Side-chain swaps in a nanobody against excinuclease ABC subunit A

Target, bacterial excinuclease ABC subunit A (possibly one domain): MIRSFRCRDTQALFSGKPVRRFGSIARVAFRKLSLRKLAILDAAAGLNDLQIPPGNRLEPLRGDRHGQHSIRINDQFRLCFHWTEAGPEDVEIVDYH

Starting nanobody: QVQLVESGGGSVQAGGSLRLSCAASGNIDNIQIMGWFRQAPGKEREGVAALIIVINRPYYADSVKGRFTVSLDNAKNTVYLQMNSLKPEDTALYYCAARLALMSSGLLNPETYDYWGQGTQVTVSA

Modelled complex:
Amino acid sequence: MIRSFRCRDTQALFSGKPVRRFGSIARVAFRKLSLRKLAILDAAAGLNDLQIPPGNRLEPLRGDRHGQHSIRINDQFRLCFHWTEAGPEDVEIVDYH
Amino acid sequence: QVQLVESGGGSVQAGGSLRLSCAASGNIDNIQIMGWFRQAPGKEREGVAALIIVINRPYYADSVKGRFTVSLDNAKNTVYLQMNSLKPEDTALYYCAARLALMSSGLLNPETYDYWGQGTQVTVSA
């Protein structure tokens, strides 16, 4: 179960609130993909659960995000988070292009 | 606005089966969770089953596990509750509900749901 968010837009999306970033018709597919990955992250019992499906491309992060992991939303965006014993924390949709 | 219309209720003898349907219409793109609830006379509304739509993951109350199955037909925007091995204690008014928030807590808590149908009666005779 997700414990916290680093990004207000990501938190609002997960809570079912309107978010300008995701409100346009052109962003409907991105919103749906983001919600799918958030649901997978929220339901995961352990970090290894996120290796499936392989399209998640679970990765440990480097540099400024050392100690974090990510799963893929699409070619441009990832969900980044700290994995803890209590669940994922500091969850954020991040642009990787 | 979201409209939910239940159907498929009726009377059946113990051990029988019924399938409930919940057709969703209106502004449904934001619905994240569908739930089934029931209320027997003199009792509080209780959660029966829920479905996290985007990952197609069901959750069930302990009292119905193994007997009830929730499923989704995306093409028809319809959620089903297949009820098998029915017992007299399953007699209730059954409600479909929809929730906009995605979190996996409170799936069977009616207070977390935003939209409700009018209900369909299920009666199970001994």
């Amino acid at each position: 179960m997700i414990r916290s968010f680093r990004c207000r837009d990501t938190q609002a999306l997960f809570s079912g609130k309107p978010v300008r970033r995701f409100g346009s018709i052109a962003r409907v597919a991105f919103r749906k993909l983001s919600l799918r990955k958030l649901a997978i992250l929220d339901a995961a019992a352990g970090l290894n659960d996120l290796q499936i499906p392989p399209g998640n491309r679970l990765e440990p992060l480097r540099g400024d995000r050392h100690g974090q992991h990510s799963i893929r939303i699409n070619d441009q965006f990832r969900l980044c988070f700290h994995w803890t014993e209590a669940g994922p924390e500091d969850v954020e949709i991040v642009d990787y292009h | 606005q979201v409209q939910l219309v239940e159907s498929g209720g009726g009377s059946v003898q113990a051990g029988g089966s019924l399938r409930l349907s919940c057709a969703a219409s209106g502004n449904i793109d934001n619905i994240q969770i569908m739930g089934w609830f029931r209320q027997a006379p003199g009792k509080e509304r209780e959660g029966v089953a829920a479905l996290i739509i985007v990952i197609n993951r069901p959750y069930y109350a302990d009292s119905v596990k193994g007997r009830f199955t929730v499923s989704l037909d995306n093409a028809k925007n319809t959620v089903y509750l297949q009820m098998n091995s029915l017992k007299p204690e399953d007699t209730a008014l059954y409600y479909c509900a929809a929730r906009l928030a995605l979190m996996s807590s409170g799936l069977l808590n009616p207070e977390t749901y935003d939209y409700w149908g009018q209900g369909t009666q299920v009666t199970v005779s001994a």

The site lay mostly on target helices, comprising Phe14, Ser15 and a stretch from Arg31 to Ala43, with Met1 and Gly16 in loops. The nanobody approached it with all three CDR loops. Residues are numbered sequentially along each chain, and every swap was in the binder. All structures and outcomes were computed rather than measured, with binding predicted from how a model scored the interface. Each mutant was built on and compared with the incumbent, the best design up to that point.

1. N30W+M103G ranked higher and became the incumbent. In CDR1, Trp30 lay against target Arg31, to which Asn30 had hydrogen-bonded. In CDR3, Met103 had rested on target Phe14, whereas Gly103 only grazed Phe14 and Asp42. Glycine may have eased the loop's fit, but this pair could not show which swap mattered.

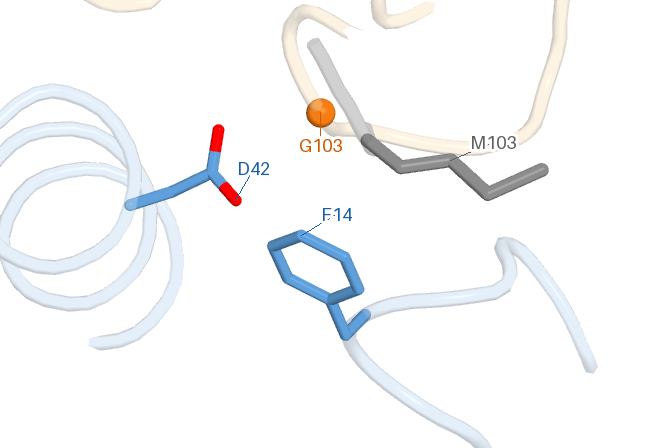
M103G beside target Phe14 and Asp42, with the old side chain gray, the new one orange and target residues blue. Each close-up shows one of several predicted models, with close polar atoms joined by dashes; the text counts only contacts that most of the models share.

2. L102V+S104A was a poorer predicted binder and was dropped. Val102 kept leucine's backbone hydrogen bond to target Phe14 and its contacts with Phe14, Leu35 and Ala39, but missed Leu38. Ala104 kept a backbone bond to target Asp42 but lacked serine's side-chain bond. Either loss could have outweighed new contacts from binder Ile55 and Arg57 to target Ile40 and Ala43.

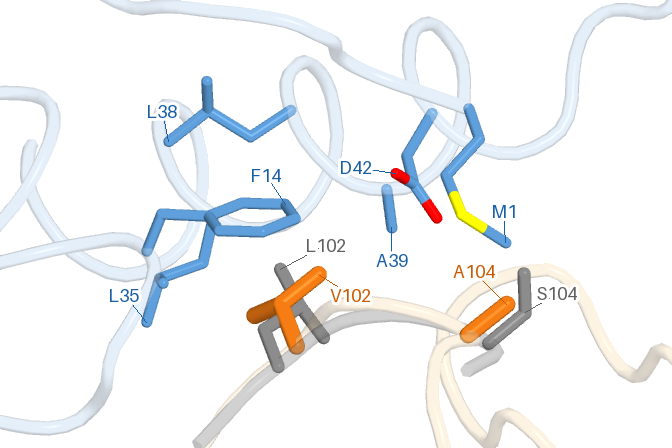
L102V+S104A near target Phe14, Leu35, Leu38, Ala39 and Asp42.

3. S105G was predicted to be harmless but brought no gain, so the incumbent stood. Both serine and glycine at this CDR3 position merely brushed target Met1, suggesting that the hydroxyl contributed little.

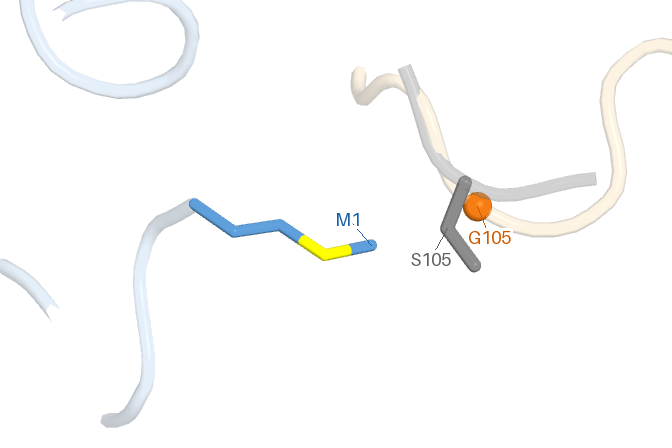
S105G beside target Met1.

4. L102M was superior by the score and was carried forward. Met102 retained the backbone bond and the contacts with target Phe14, Leu35 and Ala39, while giving up Leu38. Its flexible, unbranched chain perhaps fitted this hydrophobic patch more comfortably.

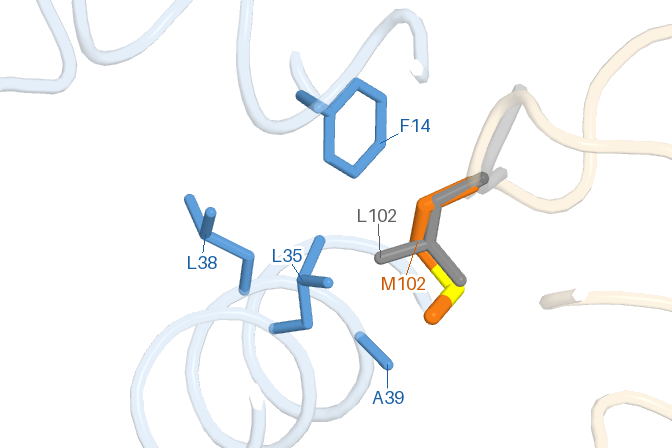
L102M among target Phe14, Leu35, Leu38 and Ala39.

5. V54T, in CDR2, gave a better predicted binder and was kept. Threonine, like valine, lay against target Arg36 and hydrogen-bonded to it through the backbone. These unchanged contacts left the gain unexplained, though a hydroxyl may suit a charged neighbor better than a methyl does.

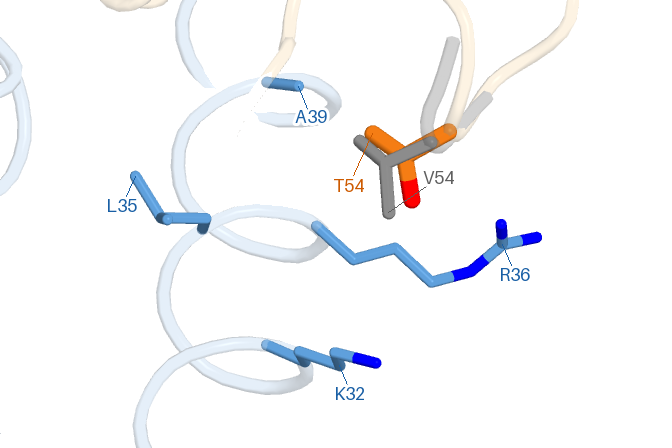
V54T near target Lys32, Leu35, Arg36 and Ala39.

6. M102V ranked far lower, and methionine stayed. Val102 met the same target residues and kept the backbone bond, while binder Trp30 and Arg57 even gained contacts. A short, beta-branched side chain probably filled the patch less well despite touching the same partners.

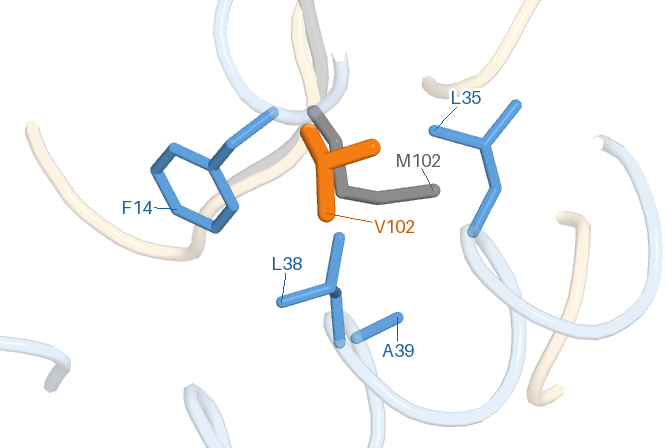
M102V among target Phe14, Leu35, Leu38 and Ala39.

7. R57S+S104G was predicted to be very harmful and was discarded. In CDR2, Arg57 had skimmed target Ala43, while Ser57 made no lasting contact. Gly104 held the backbone bond to target Asp42 but lost the side-chain one. That loss, or a looser loop with adjacent glycines, may have contributed, but neither swap was isolated.

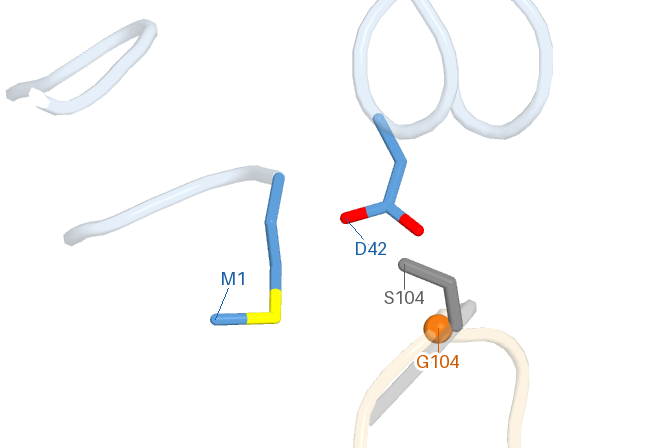
S104G beside target Met1 and Asp42.

8. W30N ranked about level, so Trp30 remained. The reversion traded contact with target Arg31 for the original hydrogen bond. Either interaction apparently served, which pointed to M103G as the likelier source of the gain in mutant 1.

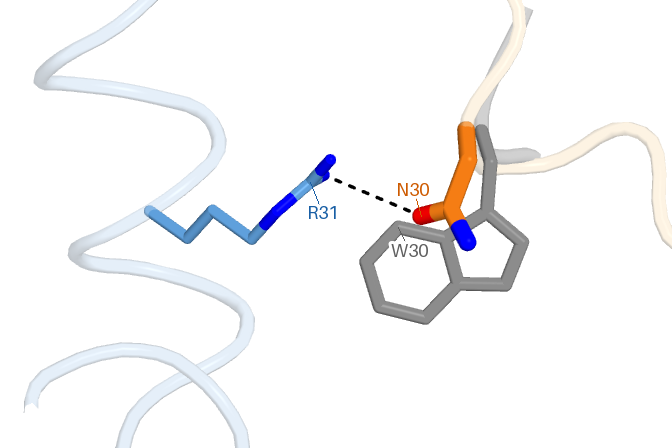
W30N beside target Arg31.

9. M102T was inferior by the score and was not kept. Thr102 preserved the bond and contact with target Phe14 but lost Leu35 and Ala39. Binder Trp30 picked up target Val28, Lys32 and Leu35, seemingly too little to offset a short, polar residue on a hydrophobic patch.

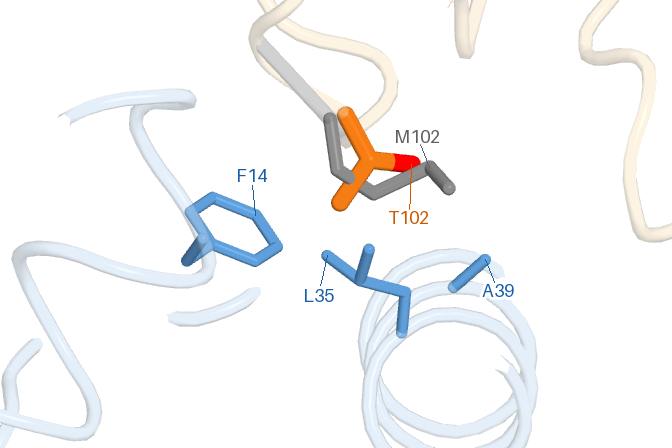
M102T near target Phe14, Leu35 and Ala39.

10. S104I+L107I ranked higher and replaced the incumbent. Ile104 gave up serine's side-chain bond to target Asp42, kept the backbone bond, and settled against Met1, Asp42 and Ala43. Neither residue at CDR3 position 107 touched the target consistently. Broader packing at 104 was thus the likelier cause, though an indirect effect of Ile107 remained possible.

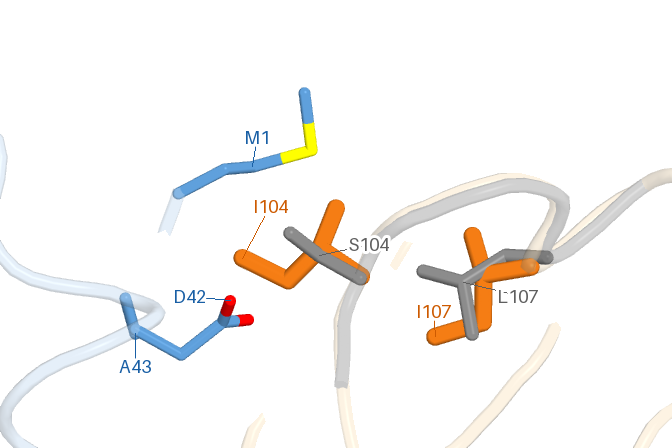
S104I+L107I with target Met1, Asp42 and Ala43.

11. I52L made a much poorer predicted binder and was rejected. In CDR2, Leu52 pressed against target Ala39, which Ile52 had only grazed, but binder Ile104 lost target Ala43. Moving the branch point may have nudged CDR3 out of place.

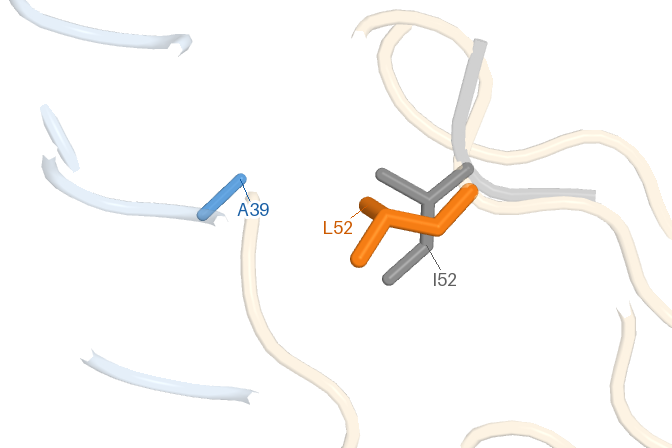
I52L beside target Ala39.

12. G103N ranked far lower, and glycine was retained. Gly103 had sat lightly by target Phe14 and Asp42; with asparagine, the complex could not be modelled reliably, so there were no new contacts to interpret. The position may favor glycine's small size or backbone freedom, consistent with mutant 1.

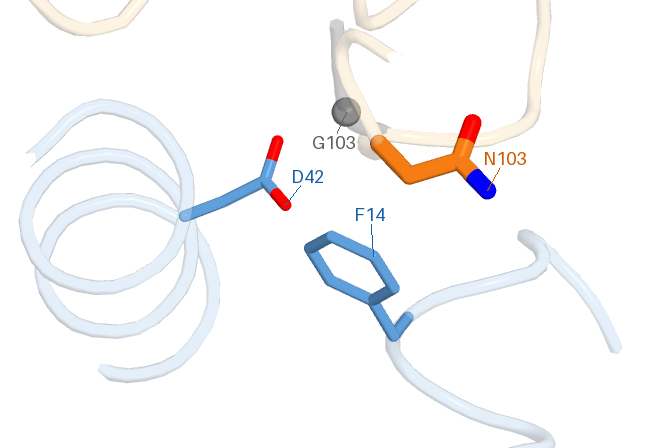
G103N near target Phe14 and Asp42.

13. M102L+I104S, a double reversion, was predicted to be harmful and was dropped. Leu102 regained target Leu38, and Ser104 restored its side-chain bond to Asp42 but lost the packing against Met1, Asp42 and Ala43. This agreed with mutants 4 and 10, without dividing the cost between the swaps.

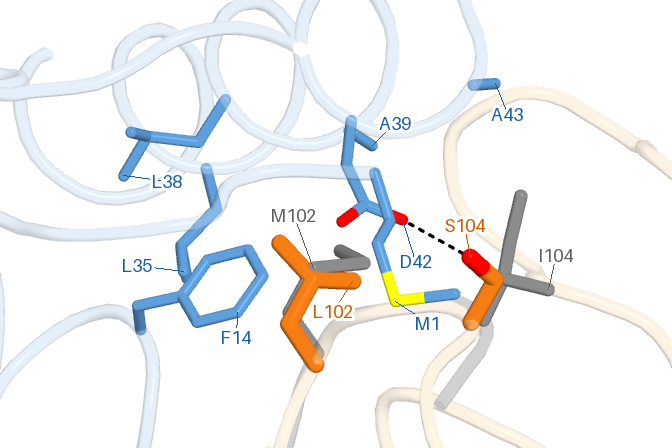
M102L+I104S with target Met1, Phe14, Leu38, Asp42 and Ala43.

14. A101F was far inferior by the score, so alanine stayed. Both residues at this CDR3 position contacted target Ser15, but the ring found no new partner and binder Ile104 lost target Ala43. The added bulk probably displaced the loop.

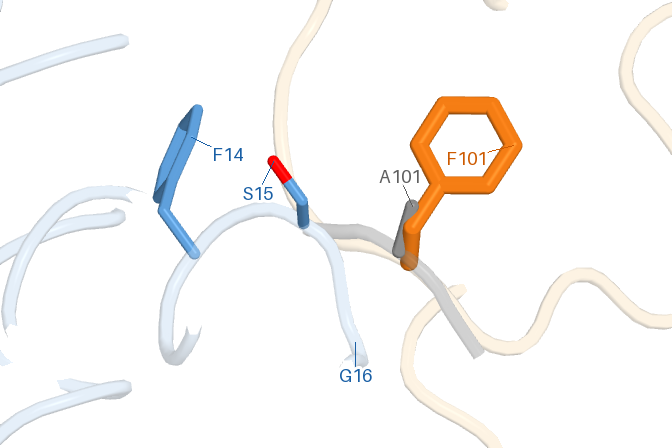
A101F beside target Phe14, Ser15 and Gly16.

15. T54L+S105R left the ranking about unchanged and was not adopted. Leu54 kept contact with target Arg36, adding Leu35 and a backbone bond to Arg36 that Thr54 lacked in this incumbent. Arg105 engaged target Met1 more fully and bonded to the backbone of Ile2, but approached the like-charged Arg3. Binder Ile104 also lost target Ala43, so gains and losses may have cancelled.

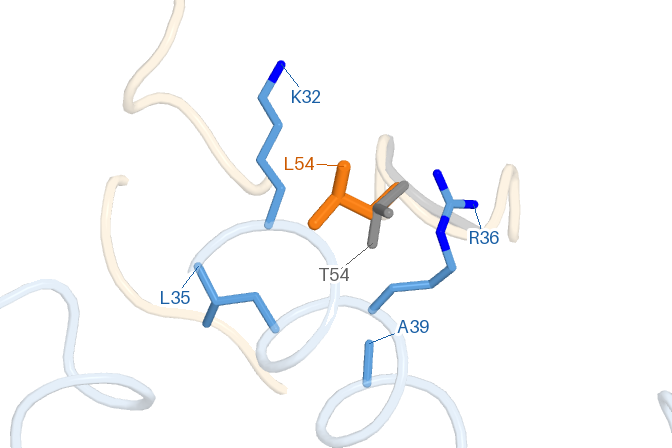
T54L near target Lys32, Leu35, Arg36 and Ala39.

16. A101V+I104V ranked much lower and was discarded. Val101 still met target Ser15, while Val104 kept Asp42 and Ala43 but fell short of Met1. Binder Met102 also lost target Leu35. Crowding at 101 would fit mutant 14, although the shorter chain at 104 could also have contributed.

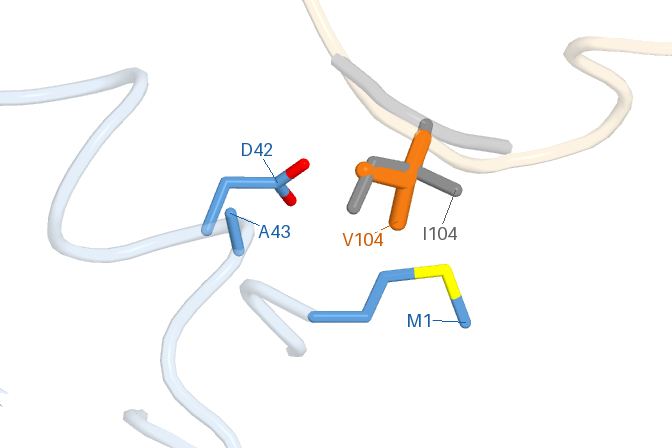
I104V beside target Met1, Asp42 and Ala43.

The best design overall was mutant 10, carrying N30W+V54T+L102M+M103G+S104I+L107I. It ranked far above the start, and its interface was predicted with confidence.

Final nanobody: QVQLVESGGGSVQAGGSLRLSCAASGNIDWIQIMGWFRQAPGKEREGVAALIITINRPYYADSVKGRFTVSLDNAKNTVYLQMNSLKPEDTALYYCAARLAMGISGILNPETYDYWGQGTQVTVSA

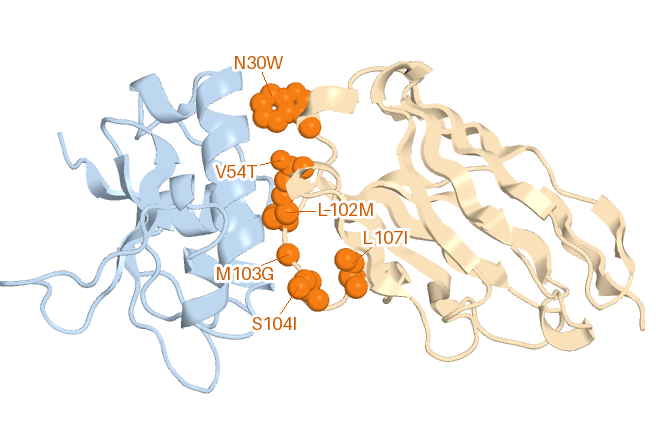
The final complex, with the target pale blue, the binder pale orange and side chains that differ from the start as orange spheres.

The predictions favored an interface centered on CDR3, with backbone hydrogen bonds from binder positions 102 and 104 to target Phe14 and Asp42. Position 102 did best with long, flexible methionine across target Phe14, Leu35 and Ala39. Position 104 appeared to prefer isoleucine, spanning target Met1, Asp42 and Ala43, although it was never varied alone. Their binder neighbors were best kept small, with alanine at 101 and glycine at 103.

In CDR2, the predictions favored threonine over valine at 54, beside target Arg36, while binder Ile55, never varied, covered target Ala39 and Ile40. Binder positions 30 and 105 tolerated the alternatives tried. The swaps to avoid were short, beta-branched residues at 102, added bulk at 101 or 103, and leucine at 52.